# Mutating a nanobody against ribosomal RNA small subunit methyltransferase G

Target, from Desulfatirhabdium butyrativorans: MISLPSTSWRRFLIEEASRQGLLLTLDHASRFEAYALELLFWNRRINITAITDPQKIAVRHFVDSLVPSAYIPEGATLLDVGSGGGFPGIPLALFRPDLRVTLLDASRKRVNFQRTVLRKLGLENVICIETKLEDLLQQGGDQKKFDVIISRAFAAFDRWIPNAIPLVHPGGKLIAMIGSIEDSALQRLNEAVREVTAAIECIPYRLCSDDLGEDRNLLLLSLKRT

Starting nanobody: QVQLVESGGGLVQAGASLRLSCAASGSTSTIRLLIMGWYRQAPGKQRELVAAIGAVNTATNYADSVKGRFTISRDRAKNMVYLQMNSLKPEDTAVYYCNFKARGSRGPTDSWGQGTQVTVSS

Co-folded model of the target and the binder:
């Protein structure tokens, strides 16, 4: 039985990340374990996640959050919209210390949790903002732009992606982490963004090779430079 | 497809040093490199990991038998990966292979070099 905290959980995390081609150190795994313990502690009082099984936490929260890392440019500014329990933004910031990450969530309780995790992990490349995406856009989104905007489970990608484009630098990217892609939603997205996009890519991946496995997709939208 | 070419192997005496180099040829702008590394295979033995370095971070991993003696490094601009091998022992005798793991359309895939012989005499 795999439990938290444990050496077997940390080794399981490293092994599952390796199946995705991600090189995690024991130090990474220890810091993710501290995060997982904090998540479970807070989850008893606020409903951050339905996933409480230690093996599922490793795969569906941590490994899943790291899959986008290869598609994020070196030194990028990254906005995580609807960041919730800090996924994917906090794992990405820990794995990629070169990134400058902003976590955006409207929930005070979830932002307070995120700030606690950042203090516990000593992460200096992450800030949290308690606000809605639409409020950020209205506060002069043209003044603050990001190289990459990412979201997991925030809203339908064909709605949030077009709305977020004003916050992305020319030549930047938007990434949706999703399970299945409905053809009509993809068609609506393509129609909404055709004139500003250089490419739309769908990158399938499978978390874990056994019964814990889950089919996932990255939907990557690359903007034209000019 | 990335093609990998190793160099720097040879015959040396115990206690000597060698530096292995691996050059990637072909276009790397369209691939998503994940891990670069060195493996080795001695006669009659299975291929084993020697050292690996993350392409998207600076994480490294070493086999216990080489920790403190070997150092992996890379030159990102030239798409080169190096293995500095110090305090060589006869047990280090093997064919050394360069490996690049990249994300293809169906998940991570490996590219391998042809190998370079390292022989350490007593």
């Amino acid at each position: 039985m795999i439990s938290l905290p444990s050496t077997s959980w940390r080794r399981f995390l490293i092994e599952e990340a390796s199946r995705q081609g991600l090189l995690l150190t024991l130090d990474h795994a220890s810091r993710f374990e501290a995060y997982a313990l904090e998540l479970l502690f807070w989850n008893r009082r606020i409903n951050i996640t339905a996933i409480t099984d230690p093996q599922k936490i490793a795969v569906r929260h941590f490994v899943d959050s790291l899959v986008p890392s290869a598609y994020i440019p070196e030194g990028a500014t990254l906005l995580d919209v609807g960041s919730g329990g800090g996924f994917p933004g906090i794992p990405l910031a820990l794995f990629r210390p070169d990134l400058r990450v902003t976590l955006l969530d409207a929930s005070r309780k979830r932002v307070n949790f995120q700030r606690t995790v950042l203090r516990k992990l000593g992460l200096e490349n992450v800030i949290c903002i308690e606000t809605k995406l639409e409020d950020l856009l209205q506060q002069g989104g043209d003044q603050k732009k990001f190289d990459v905007i990412i979201s997991r489970a925030f809203a339908a990608f064909d709605r949030w992606i077009p709305n977020a484009i004003p916050l992305v630098h020319p030549g930047g990217k938007l990434i949706a982490m999703i399970g299945s892609i409905e053809d009509s939603a993809l068609q609506r997205l393509n129609e909404a963004v055709r004139e500003v996009t250089a490419a739309i890519e769908c990158i399938p991946y499978r978390l874990c090779s056994d019964d814990l496995g889950e089919d996932r997709n990255l939907l990557l939208l690359s903007l034209k430079r000019t | 497809q990335v093609q990998l070419v190793e160099s720097g192997g040879g015959l040396v005496q115990a206690g000597a040093s060698l530096r292995l180099s691996c050059a990637a040829s072909g276009s790397t702008s369209t691939i998503r490199l994940l891990i670069m590394g060195w493996y080795r295979q001695a006669p009659g033995k299975q291929r084993e990991l020697v050292a690996a370095i993350g392409a998207v971070n600076t994480a490294t991993n070493y086999a216990d038998s080489v920790k403190g003696r070997f150092t992996i490094s890379r030159d990102r601009a030239k798409n080169m990966v190096y293995l500095q091998m110090n305090s060589l022992k006869p047990e280090d005798t093997a064919v050394y292979y360069c490996n690049f793991k990249a994300r293809g359309s169906r998940g991570p895939t490996d590219s391998w070099g042809q190998g370079t012989q390292v022989t350490v005499s007593s």

The site centred on three target stretches: Gln20 to Leu23, Tyr71 to Glu74, and Phe95 to Arg96. All three nanobody binding loops (CDRs) touched the site, and the nanobody's framework Arg76 formed a salt bridge with target Glu74.

All structures and outcomes here came from computation, not experiment. Numbering is sequential along each chain, and residues belong to the nanobody unless marked as the target's. Each step started from the incumbent, the best design so far.

## Step 1: p.Leu34Asn, p.Val56Ile, p.Ala59Asp

Incorporating p.Leu34Asn, p.Val56Ile and p.Ala59Asp was predicted to reduce affinity sharply. Leu34 in CDR1 had rested on target Gly21, while in CDR2 Val56 met target Phe95 and Arg96, and Ala59 met target Leu23. The variant had no reliable placement and was dropped. A charged aspartate beside leucine may have been costly.

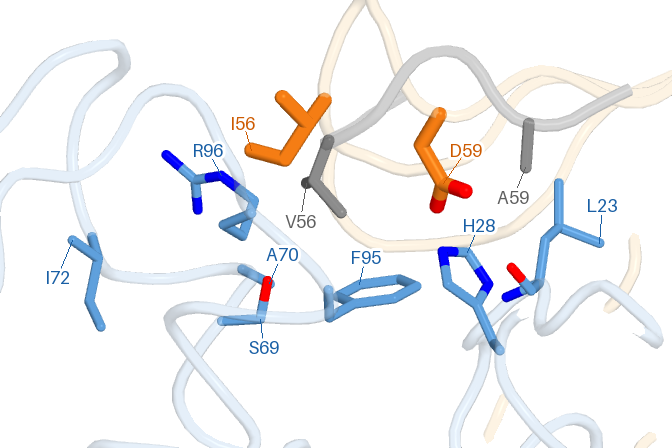
Mutations p.Val56Ile and p.Ala59Asp, old side chains gray and new orange, with target Leu23, Phe95 and Arg96 in blue. These views use one predicted model apiece and draw its polar contacts as dashes; some don't hold up in repeat predictions, and the text doesn't count them.

## Step 2: p.Arg32Ser, p.Leu34Phe, p.Asn61Lys

Predicted binding with p.Arg32Ser, p.Leu34Phe and p.Asn61Lys worsened greatly, so the starting design stayed. Arg32 in CDR1 had leaned on target Tyr71, and Asn61 in CDR2 had grazed target Leu23. Serine may have been too short, or phenylalanine too bulky beside target Gly21, but no dependable complex emerged to settle this.

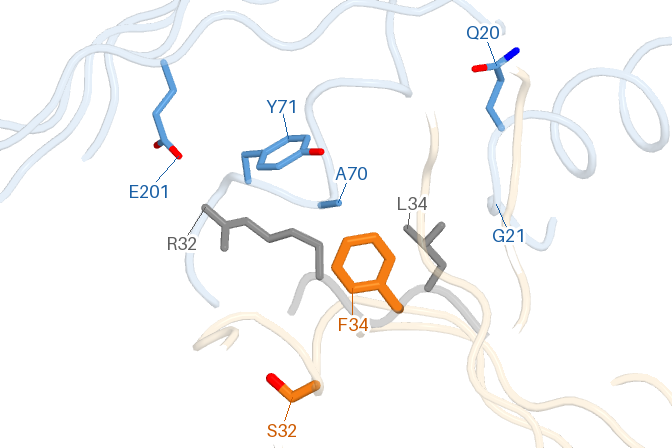
Mutations p.Leu34Phe and p.Arg32Ser with target Gly21 and Tyr71.

## Step 3: p.Gly54Ser

The p.Gly54Ser variant, built from the incumbent, was the stronger predicted binder and replaced it. Glycine in CDR2 had scarcely reached target Leu23, whereas serine packed against it, perhaps filling a small gap. Arg32, Val56 and Asn61 gained contacts with target Ala70, Ser69 and Leu23 respectively, although Pro108 in CDR3 left target Gln20.

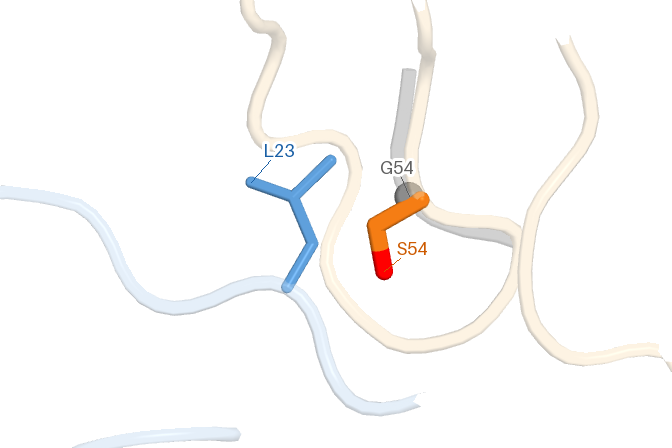
Mutation p.Gly54Ser with target Leu23.

## Step 4: p.Val56Ile, p.Asn57Met, p.Asn61Phe

With p.Val56Ile, p.Asn57Met and p.Asn61Phe in CDR2, the complex was predicted to form far less readily, and the incumbent stayed. Asn57 had hydrogen-bonded to the backbone of target Phe95, a role methionine's side chain is ill suited to. Phenylalanine might also have crowded target Leu23, though the variant's position was too uncertain to tell.

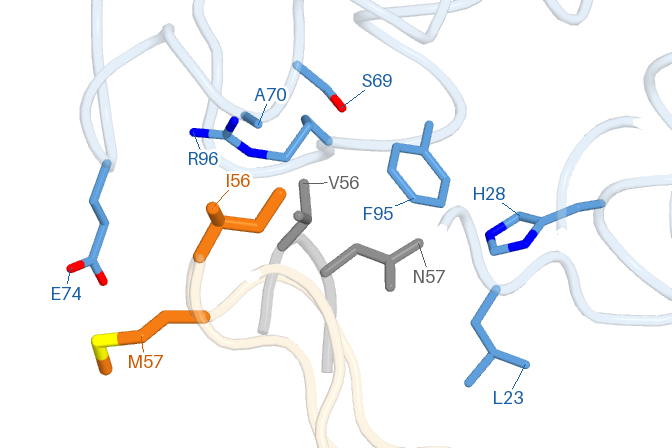
Mutations p.Val56Ile and p.Asn57Met with target Phe95 and Arg96.

## Step 5: p.Val56Ile, p.Lys101Arg, p.Arg106Gly

Introducing p.Val56Ile, p.Lys101Arg and p.Arg106Gly raised predicted binding, and all three were kept. Ile56 retained valine's contacts with target Ser69, Ala70, Phe95 and Arg96, so it probably had not caused the earlier losses alone. In CDR3, Arg101 brushed target Ser18, Arg19 and Gly21, while position 106 stayed free. Pro108 regained target Gln20, but Arg103 lost target Tyr71 and Ile203, leaving no clear source for the gain.

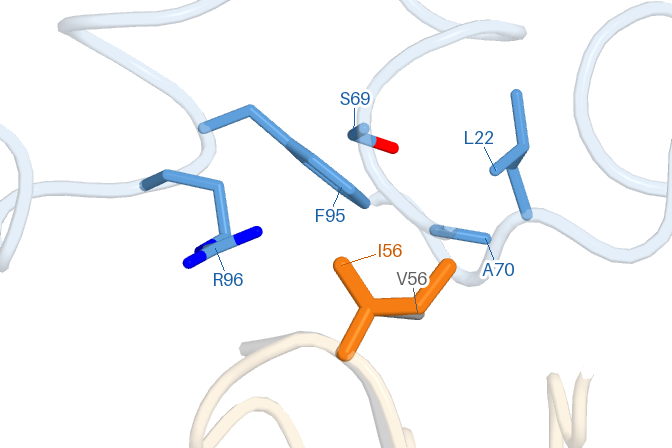
Mutation p.Val56Ile with target Ser69, Ala70, Phe95 and Arg96.

## Step 6: p.Arg32Thr

The short version for p.Arg32Thr: likely no change in predicted binding, and no new incumbent. Threonine kept the contacts with target Ala70 and Tyr71 while removing a positive charge near target Lys173. That repulsion apparently mattered little.

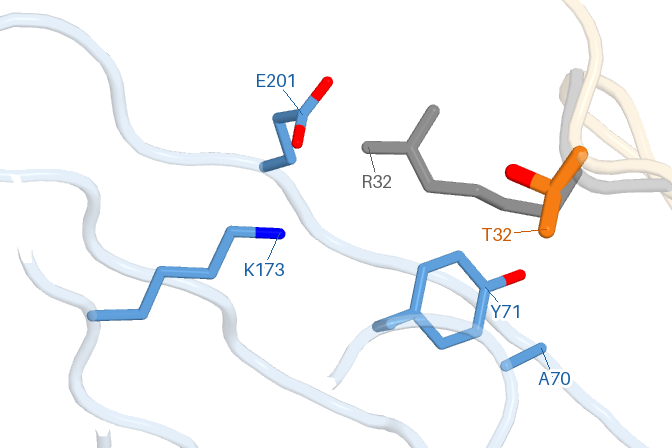
Mutation p.Arg32Thr with target Ala70, Tyr71 and Lys173.

## Step 7: p.Ile31Tyr, p.Arg32Thr, p.Ser105Ala, p.Pro108Val

Incorporating p.Ile31Tyr, p.Arg32Thr, p.Ser105Ala and p.Pro108Val boosted computed affinity, giving a new incumbent. Thr32 still met target Tyr71, and Val108 took over proline's contact with target Gln20. Neither Tyr31 nor Ala105 had a lasting partner. The contacts did not explain the improvement.

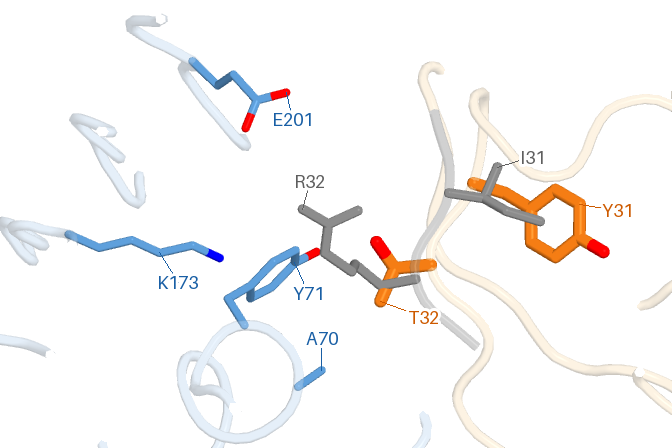
Mutations p.Arg32Thr and p.Ile31Tyr with target Ala70 and Tyr71.

## Step 8: p.Ile35Pro, p.Ile53Asp, p.Ser54Leu, p.Ile56Leu

Modelled binding with p.Ile35Pro, p.Ile53Asp, p.Ser54Leu and p.Ile56Leu worsened severely, and the set was discarded. Ile35 had covered target Gly21, Ile53 and Ser54 had skimmed target Leu23, and Ile56 had sat against target Ala70 and Phe95, among others. No trustworthy arrangement remained. Proline's constrained backbone or aspartate's charge could have distorted the loops.

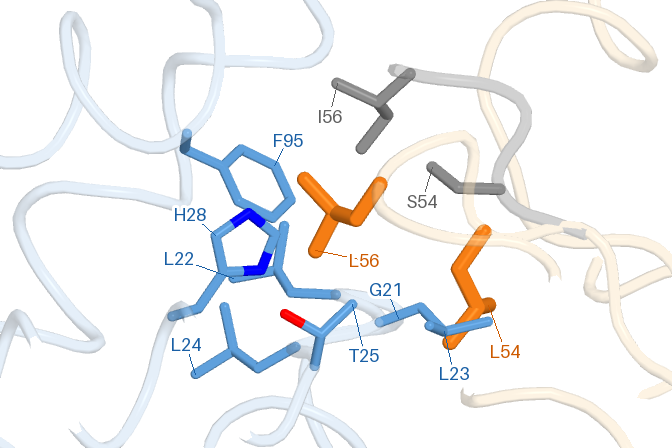
Mutations p.Ile56Leu and p.Ser54Leu, laid onto the earlier pose, with target Leu23 and Phe95.

## Step 9: p.Leu33Ile

Built from the incumbent, the p.Leu33Ile variant was predicted to be neither stronger nor weaker, and was not kept. Neither isomer at this CDR1 position touched the target consistently, which fitted the neutral result.

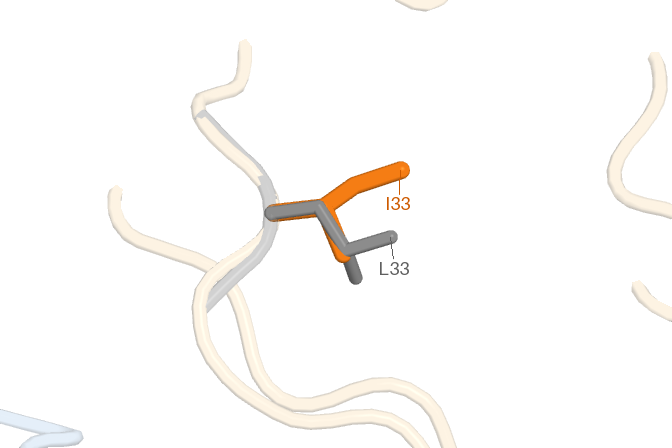
Mutation p.Leu33Ile, with no target residue near enough to draw.

## Step 10: p.Ile35Leu, p.Ala52Leu, p.Asn57Gln

After p.Ile35Leu, p.Ala52Leu and p.Asn57Gln, the complex was expected to form less readily, so the incumbent remained. Both leucines packed against target Leu23, with position 35 leaving target Gly21. Gln57 still touched target Phe95, but its hydrogen bond moved to the backbone of target Leu23. Its extra methylene may have spoiled the original geometry.

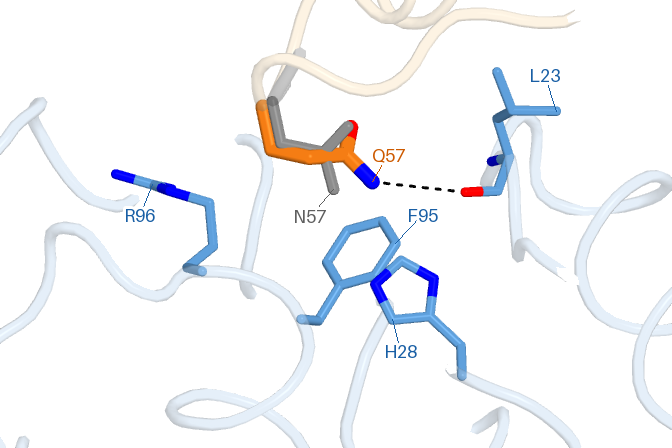
Mutation p.Asn57Gln with target Leu23 and Phe95.

## Step 11: p.Thr32Ile, p.Leu34Asn, p.Ala55Asn

Introducing p.Thr32Ile, p.Leu34Asn and p.Ala55Asn raised modelled binding, and the trio was carried forward. Threonine had met only target Tyr71, whereas Ile32 also reached target Ile72 and Pro73, a plausible hydrophobic match. Neither asparagine held a steady contact. Leu33 picked up target Ser69 and Ala70 as Ile56 released them, and Ile35 moved from target Gly21 to Leu22, suggesting that the interface had resettled.

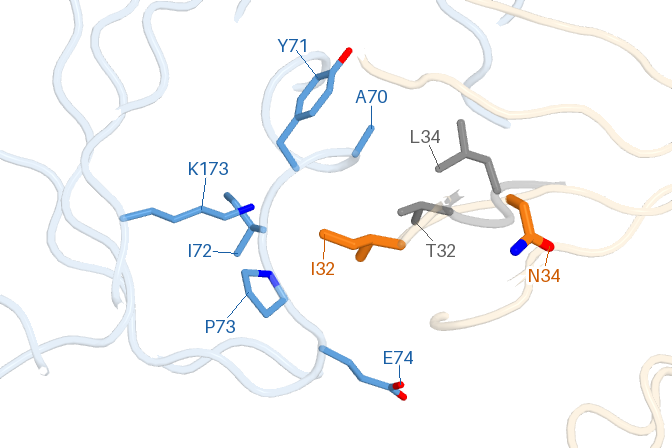
Mutations p.Thr32Ile and p.Leu34Asn, with the old binder laid onto the new pose, beside target Tyr71, Ile72 and Pro73.

## Step 12: p.Ile35Leu, p.Ile56Thr, p.Arg103Tyr, p.Val108Thr

The prediction for p.Ile35Leu, p.Ile56Thr, p.Arg103Tyr and p.Val108Thr, in short: likely much worse binding. Arg103 had hydrogen-bonded to target Gln20, backbone included, and lain against target Val67, Ala70 and Tyr71. Tyrosine probably could not do both jobs, and the threonines made two packing positions more polar. The variant could not be placed convincingly and was dropped.

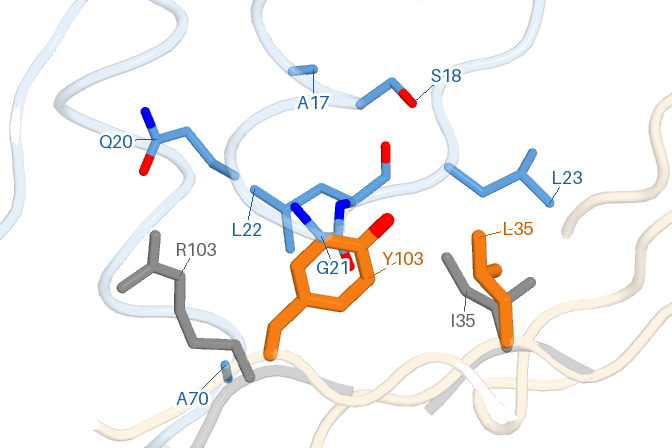
Mutations p.Arg103Tyr and p.Ile35Leu, laid onto the earlier pose, with target Gln20, Leu22 and Leu23.

## Step 13: p.Ser54Gly, p.Asn57Arg, p.Arg101Lys, p.Gly104Asp

Incorporating p.Ser54Gly, p.Asn57Arg, p.Arg101Lys and p.Gly104Asp reduced predicted affinity steeply, leaving the incumbent in place. Arg57 still met target Pro97 and Lys101 touched target Gly21, but hydrogen bonds to the target backbone at Phe95 and Ser18 disappeared. Those losses may have outweighed a new bond from Asn61 to target Leu24. Gly54 still grazed target Leu23, and Asp104 preserved the backbone bond to target Tyr71.

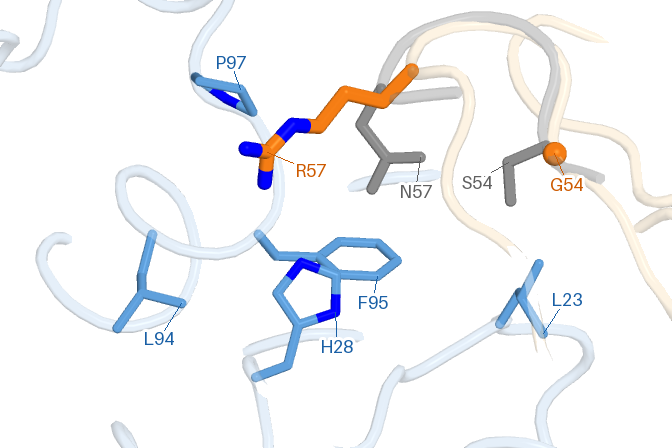
Mutations p.Asn57Arg and p.Ser54Gly with target Leu23, Phe95 and Pro97.

## Step 14: p.Ile32Val, p.Ser54Gly, p.Gly104Asn

Computed binding with p.Ile32Val, p.Ser54Gly and p.Gly104Asn worsened, and none was kept. The shorter Val32 touched target Ala70 and Tyr71 but no longer target Ile72 or Pro73, while Asn104 lost the backbone bond to target Tyr71. Either could have mattered, as could removing Ser54, although its light contact with target Leu23 persisted with glycine.

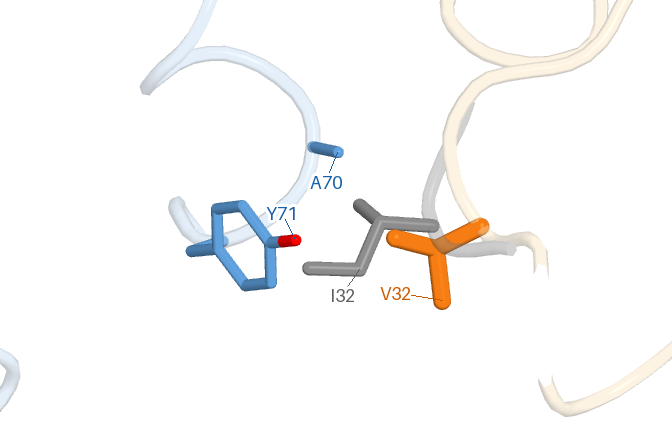
Mutation p.Ile32Val, with the old binder laid onto the new pose, beside target Ala70 and Tyr71.

## Step 15: p.Ala59Trp

The p.Ala59Trp variant was a weaker predicted binder than the incumbent and was set aside. Alanine had only brushed target Leu23, Thr25 and His28. Tryptophan packed against the latter two and hydrogen-bonded to the histidine. These richer contacts did not explain the loss, though accommodating the large ring may have carried a cost.

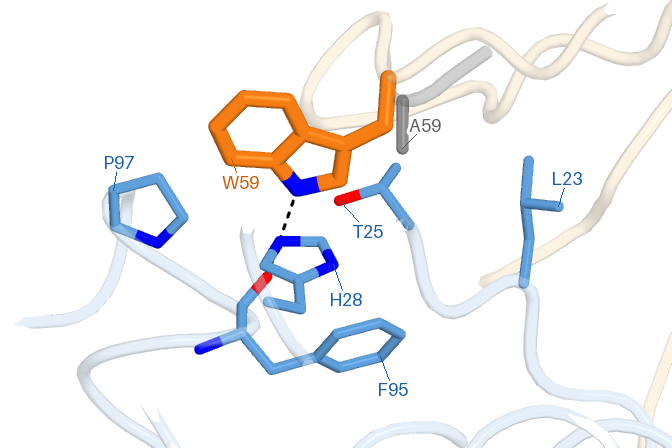
Mutation p.Ala59Trp with target Leu23, Thr25 and His28.

## Step 16: p.Ala52His

With p.Ala52His, the complex was predicted to form about as readily, and the incumbent stood. Histidine in CDR2 settled against target Leu23, which alanine had hardly reached, but Asn61 lost its contact there. One contact seemingly replaced another.

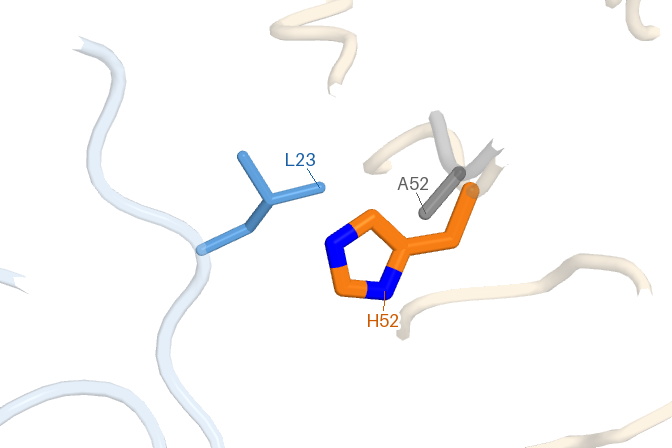
Mutation p.Ala52His with target Leu23.

## The resulting design

The best design came from step 11 and also carried the gains of steps 3, 5 and 7. It was predicted to bind far better than the start, with a confidently modelled interface.

Final nanobody: QVQLVESGGGLVQAGASLRLSCAASGSTSTYILNIMGWYRQAPGKQRELVAAISNINTATNYADSVKGRFTISRDRAKNMVYLQMNSLKPEDTAVYYCNFRARGAGGVTDSWGQGTQVTVSS

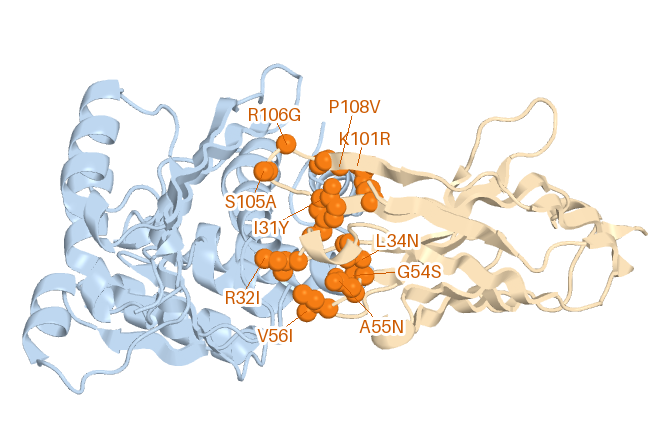
The final complex, target pale blue and binder pale orange, with side chains that differ from the start as orange spheres.

## What the predictions favored

The predictions favored hydrophobic packing by Ile32 across target Tyr71 to Pro73, Leu33 on target Ser69 and Ala70, and Ile35 on target Leu22 and Leu23. Ile56 against target Arg96 and Val108 against target Gln20 extended this surface. Beside target Leu23, a small serine at position 54 gave the only gain traced to a single mutation.

The favored polar contacts often involved the target's backbone, which Asn57, Arg101 and Arg103 bonded at target Phe95, Ser18 and Gln20 respectively. Gly104 used its own backbone to reach target Tyr71, and Arg76 paired with target Glu74.

The predictions disfavored tryptophan at position 59. Less certainly, because the mutations came in groups, they argued against replacing Ile35, Asn57 or Arg103, shortening Ile32, or placing charged side chains near target Leu23.